# Mutating a minibinder against a DAC domain-containing protein

The target is a DAC domain-containing protein from Gammaproteobacteria.

Target sequence: MIENFKEILLKVEKKADDDFSGIGIVLYSEIKGIPIFPLHNYSFEAEDDVLVSTFVEISKLSNPFHDGFHLISSSLKLTHTSQYFSPSIVPGIEVDRARVAVGGRYMAALFGSCIQNILLTGIVTKSNGVVIFKNGMEVFSKERK

Starting binder: NDDDEEVEKIRQGINELAQEVIYSAGDDEEVSDELFLELYEFIQKYLKKIKDEKLKEFVLQILDLLYYMVPDSFKKEVKELMKEVKNQ

In silico complex, binder last:
Amino acid sequence: MIENFKEILLKVEKKADDDFSGIGIVLYSEIKGIPIFPLHNYSFEAEDDVLVSTFVEISKLSNPFHDGFHLISSSLKLTHTSQYFSPSIVPGIEVDRARVAVGGRYMAALFGSCIQNILLTGIVTKSNGVVIFKNGMEVFSKERK
Amino acid sequence: NDDDEEVEKIRQGINELAQEVIYSAGDDEEVSDELFLELYEFIQKYLKKIKDEKLKEFVLQILDLLYYMVPDSFKKEVKELMKEVKNQ
């Protein structure tokens, strides 16, 4: 599962262009208990075979769906777009601030990875490249070129 | 009992404000001055009521995180507030 999720994020990062706003992605097993709220009146779904191209398109700053987090099911289908993702702040988690530029997306992904029904969280940003989290820890990181 | 309910209300207020401060920040951007100041002022308002050790630890953990997310101009205020909370 982590290898498939990692491959998706690496492909998104590689295909992103100058209009890239960043992206946050939640891989979940069950939707119950995931603290999300739609940022738009409209959300769409996508199958796994168009997932990378969909993420590249919606991560463009000019695309109205670029903000928030996107959720994919354990079958790697996009089920929710542009969600305000507001996990609880988790006590006792340490962040290596000396090596990592952080922002709201990073912190939401880090804390969100502690939620029982979340398998992994991940971000792709200009400053962090690709980072994947599990259980309040970075389990993969690749800095941008 | 009434003290326990007040401690929980303070904790919930701090948690909600901290979420707004942290999660509204852009990538590689500092937190909003206005949102940080709302949280800062809330903690100062209830400072003398932050005596419960678990609440103190929670507040200190949030402030330690925020130290790395606030503009340099607020880093002193964060450190001073951490000292005040610790001394409660």

All structures here are computer models, and the effects on binding are predicted from them, not measured.

## Variant 1

What happens when the starting binder, the first template, receives N15Y, D27Q, E29R and M69Q?

Result: A much weaker binder is expected. In the template, Asp27 forms a salt bridge with target Arg105 and Met69 rests against target Gly103. Neutral glutamine cannot preserve that charge pair, but the variant's placement is too uncertain to trace contacts, and no single mutation can be blamed.

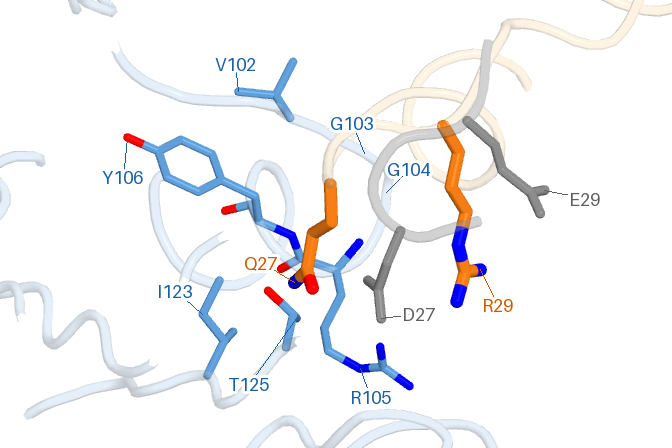
D27Q and E29R overlaid on the template's pose near target Arg105 and Thr125, with old side chains gray, new ones orange and target residues blue. Dashes in these pictures mark polar contacts in a single prediction; some don't hold up in repeat predictions, and the text doesn't count them.

## Variant 2

Does K76E, a charge reversal in the binder's fourth helix, matter?

Result: Predicted binding is about the same, and the template stays. Neither side chain contacts the target steadily, although binder Gln61 gains hydrogen bonds to the backbone of target Val90 and Ile93.

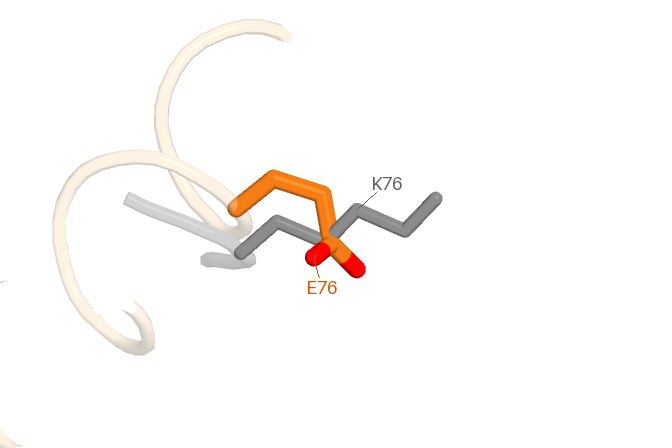
K76E, with no target residue near enough to draw.

## Variant 3

How do the loop mutations A25H and D28L fare?

Result: This variant is expected to be a far weaker binder. His25 keeps alanine's backbone hydrogen bond with target Gly104 and adds contact with Gly103, while Leu28 only grazes target Ser127. Binder Gln61 loses its bond to target Gly92. The loop may tolerate bulk or lost polarity poorly.

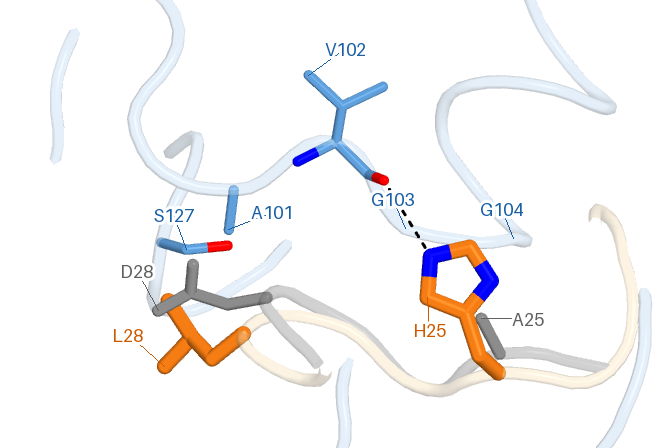
A25H and D28L beside target Gly103, Gly104 and Ser127.

## Variant 4

What follows from Y23A in helix 1 with D28E in the loop?

Result: Expected binding is much weaker. Tyr23 lies against target Ser86, Pro87, Met107, Ala108 and Phe111 and hydrogen-bonds to the Pro87 backbone; alanine merely brushes Tyr84. Losing the ring and its hydroxyl probably outweighs the gains, which include a hydrogen bond from Glu28 to target Ser127.

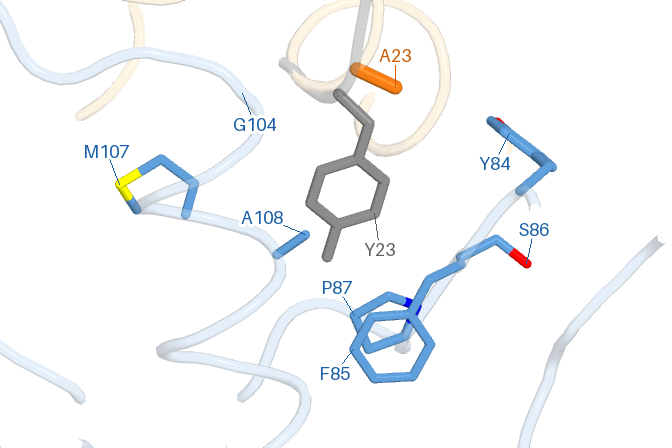
Y23A among target Tyr84, Ser86, Pro87, Met107 and Ala108.

## Variant 5

What does I22A in helix 1 do alone?

Result: It is expected to make a weaker binder. Isoleucine meets target Met107, whereas alanine only skims Gly104. The lost hydrophobic packing is the likely cost, despite a new salt bridge between binder Asp64 and target Arg97.

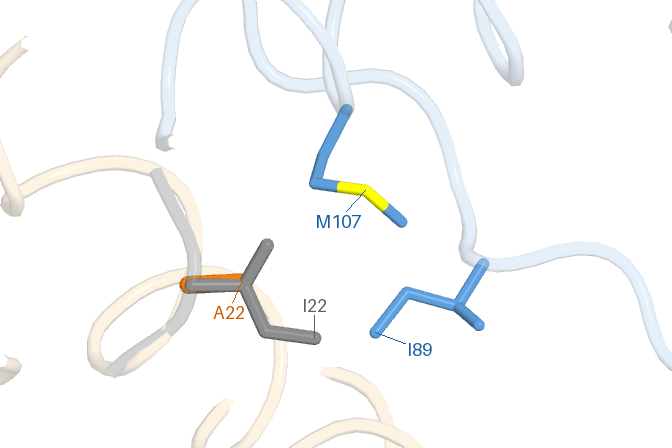
I22A near target Ile89 and Met107.

## Variant 6

How does the binder respond to Q19R in helix 1 and Y68H in helix 3?

Result: The variant is expected to be a stronger binder and becomes the template. Arg19, like glutamine, lies against target Ile89, while His68 touches target Arg97 more lightly than tyrosine does. Binder Asp64 now pairs with that arginine, and binder Gln61 bonds to the target Val90 backbone. These polar links may help, though each has appeared separately without an improvement.

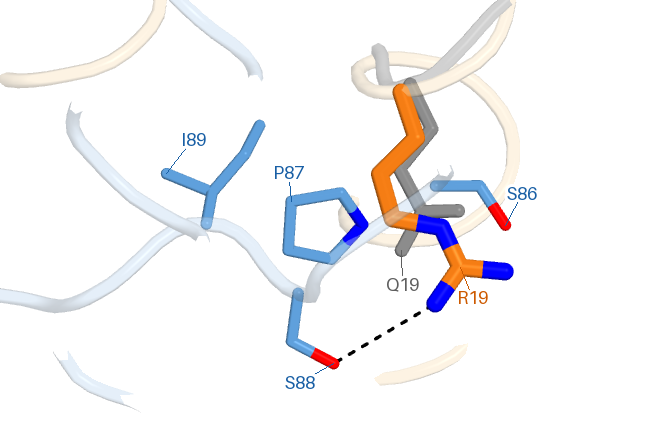
Q19R alongside target Ser86 through Ile89.

## Variant 7

What is the effect of A18Y and R19L, neighbors in helix 1?

Result: The prediction is a much weaker binder. Tyr18 presses on target Ile89, which alanine hardly reaches, and position 19 switches from Ile89 to target Ser86. Binder Asn15 and Tyr23 lose their hydrogen bonds to the backbone of target Ile89 and Pro87 respectively, with Tyr23 bonding to Phe85 instead. The added ring may push the helix out of register.

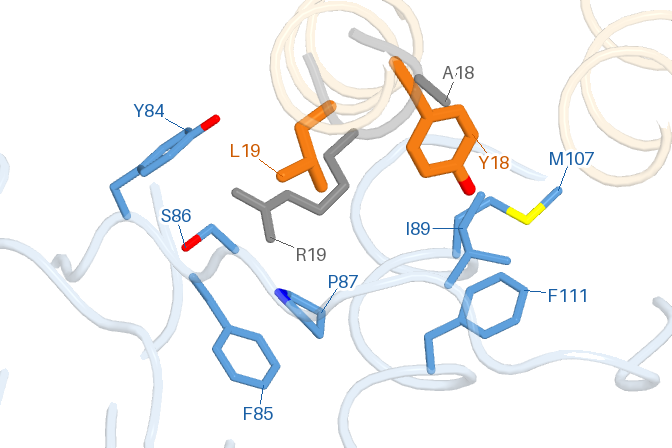
A18Y and R19L near target Ser86, Pro87 and Ile89.

## Variant 8

What comes of N15Q, which lengthens a helix 1 amide by one carbon?

Result: A stronger binder is expected, and N15Q joins the template. Gln15 keeps asparagine's hydrogen bond to the target Ile89 backbone and adds packing against Ser88 and Ile89, plausibly through its longer reach. Binder Ile22 also gains contact with Ile89, while Tyr23 loses touch with target Phe111.

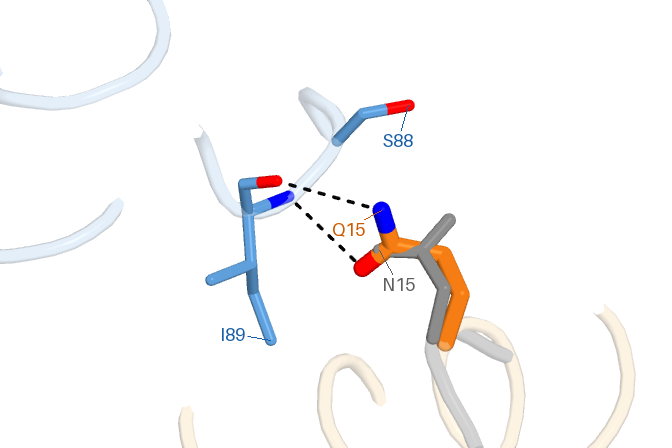
N15Q beside target Ser88 and Ile89.

## Variant 9

How do the loop mutations A25H, D27Q and D28L combine with M69G in helix 3?

Result: Together they are expected to give a weaker binder. Position 27 trades its salt bridge with target Arg105 for contacts with target Gly68, Phe69, Tyr84 and Phe85. Leu28 also meets Tyr84, giving up the hydrogen bond that Asp28 makes to target Ser127 in this template. His25 and Gly69 lose their predecessors' holds on target Gly104 and Gly103. The binder appears to shift into a less favorable position.

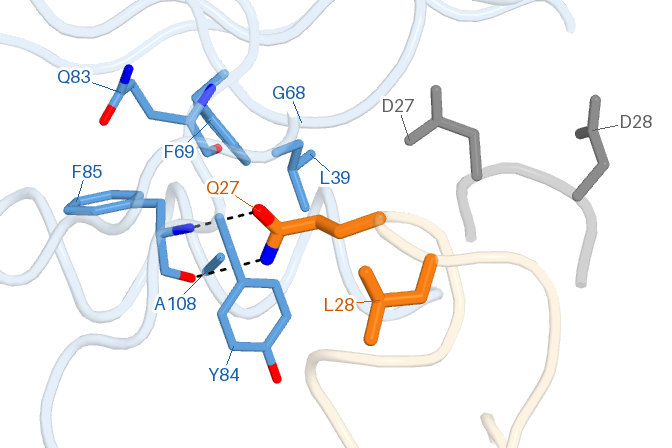
D27Q and D28L near target Phe69, Tyr84 and Phe85, with the template overlaid on the variant's pose.

## Variant 10

What about A25W in the loop with F58L in helix 3?

Result: Binding is predicted to be far weaker. Leu58 retains phenylalanine's contacts with target Ile89 and Pro91. Trp25 keeps the backbone bond to target Gly104 and spreads onto Val100 and Gly103, while binder Met69 loses Gly103 and Asp28 loses its bond to target Ser127. Crowding by tryptophan is plausible, but the smaller Leu58 could contribute.

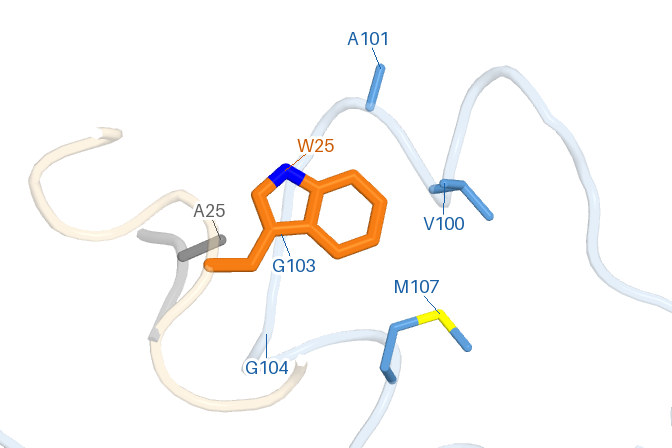
A25W near target Val100, Gly103 and Gly104.

## Variant 11

What happens with R11Y in helix 1, Q44L in helix 2, and I62V and L65I in helix 3?

Result: This is expected to be a stronger binder, and all four mutations carry forward. Ile65 keeps leucine's contacts with target Met107 and Phe111, and the shorter Val62 eases off target Ile89. Tyr11 newly grazes target Ile89 and Pro91; position 44 has no steady contact either way. Binder Tyr23, Asp27 and His68 gain packing against target Phe111, Arg105 and Arg97 respectively, though Ile22 leaves Ile89. This suggests a better overall fit, attributable to no one mutation.

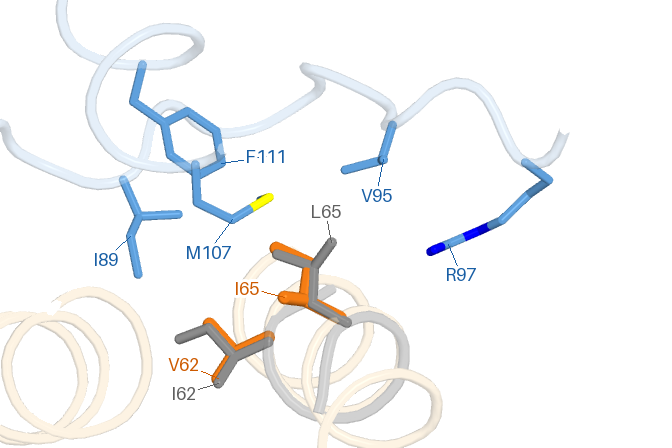
I62V and L65I near target Ile89, Met107 and Phe111.

## Variant 12

Does lengthening a loop acid with D28E change anything?

Result: An equally strong binder is expected, more or less, so the template stands. Asp28 already hydrogen-bonds to target Ser127. Glutamate adds packing and a backbone bond there, while binder Phe58 loses contact with target Pro91.

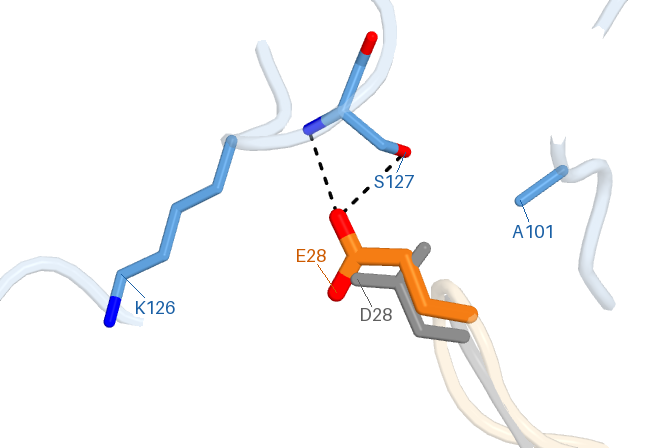
D28E near target Ala101, Lys126 and Ser127.

## Variant 13

What if N1S, at the binder's amino terminus, accompanies D28E?

Result: Predicted binding hardly moves, and neither mutation is kept. Position 1 has no steady target contact before or after. Glu28 again adds contacts with target Ser127, which suggests aspartate already does enough.

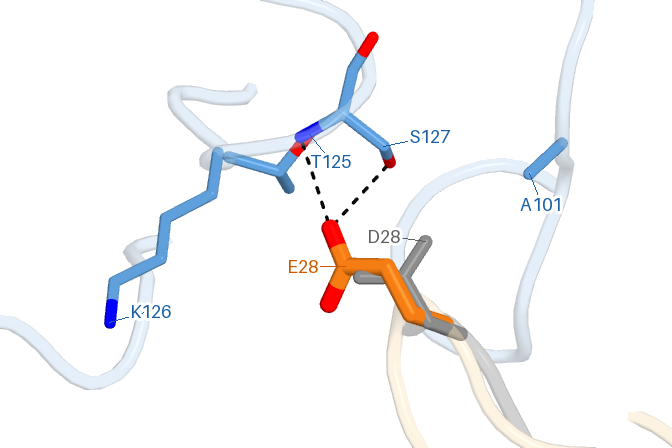
D28E beside target Thr125, Lys126 and Ser127.

## Variant 14

How does A18F in helix 1 fare?

Result: The variant is expected to be a weaker binder. Phe18 turns alanine's glancing contact with target Ile89 into packing, but binder Gln15, Arg19 and Tyr23 lose contacts with target Ser88, Ser86 and Phe111 respectively. As in variant 7, a ring here seems to unsettle its neighbors.

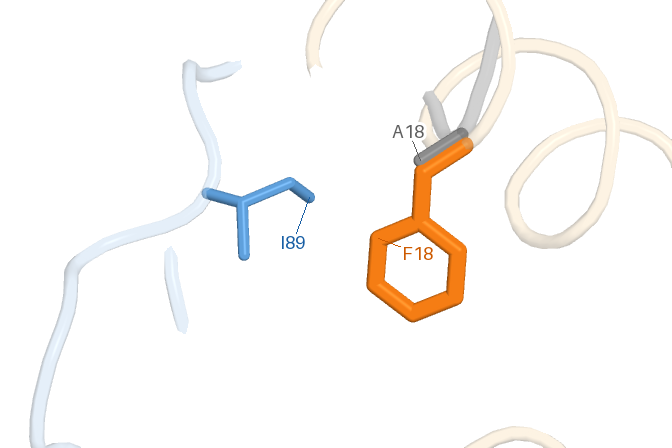
A18F next to target Ile89.

## Variant 15

What does S24D, at the end of helix 1, do alongside D28E?

Result: Expected binding is essentially unchanged, leaving the template in place. Neither serine nor aspartate at 24 engages the target steadily. Glu28 repeats its added contacts with target Ser127, and binder Tyr23 loses target Phe111.

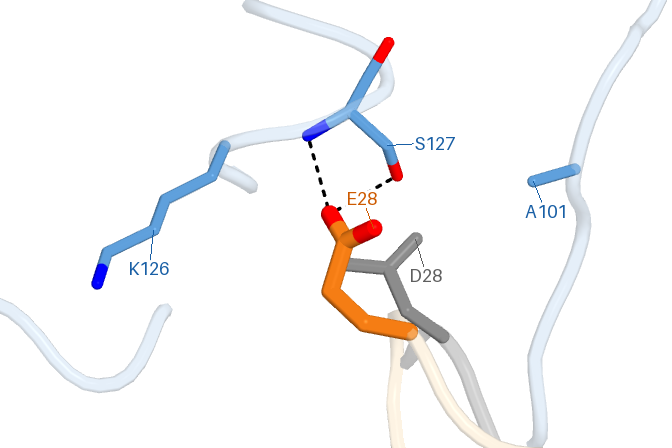
D28E with target Ala101, Lys126 and Ser127.

## Variant 16

What is the effect of V7N and S24D, both in helix 1?

Result: A binder of similar strength is expected, and neither mutation is adopted. Both positions lack steady target contacts before and after. Binder Tyr23 again parts from target Phe111 at no evident cost.

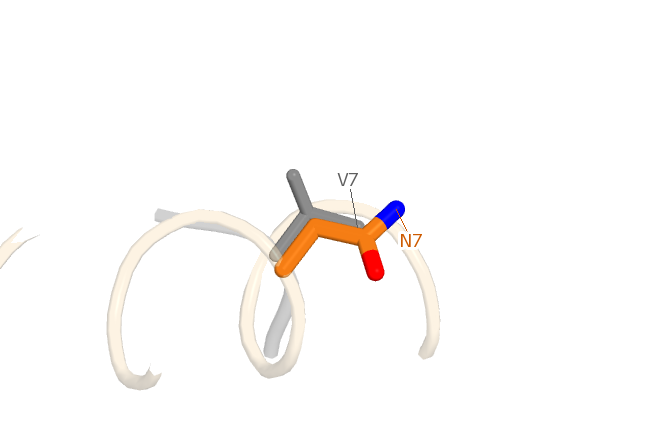
V7N, with no target residue close enough to show.

## What the target wants

Variant 11 is the best design and is expected to be a much stronger binder than the start. It carries R11Y, N15Q, Q19R, Q44L, I62V, L65I and Y68H.

Final binder: NDDDEEVEKIYQGIQELAREVIYSAGDDEEVSDELFLELYEFILKYLKKIKDEKLKEFVLQVLDILYHMVPDSFKKEVKELMKEVKNQ

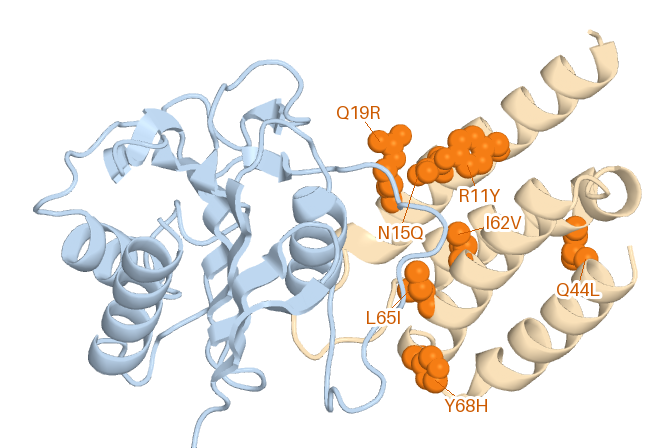
The final complex, with the target pale blue, the binder pale orange and mutated side chains as orange spheres.

The predictions favor hydrophobic cover for target Ile89, Pro91, Met107 and Phe111, supplied by binder Ile22, Tyr23, Phe58 and Ile65. They also favor long polar side chains that hydrogen-bond to the target backbone from Ser86 to Ile93: binder Gln15, Arg19, Tyr23 and Gln61. Among the retained mutations, only N15Q has its predicted benefit isolated.

Around this core, binder Asp27 and Asp64 pair with target Arg105 and Arg97, and either acid at 28 serves target Ser127. Binder His68 and Met69 rest on target Arg97 and Gly103, while the small Ala25 bonds backbone to backbone with target Gly104.

The predictions argue against shrinking binder Ile22 to alanine or placing an aromatic ring at 18. Less certainly, because the mutations come in combinations, they disfavor bulk at 25 and the loss of Tyr23 or the loop acids at 27 and 28.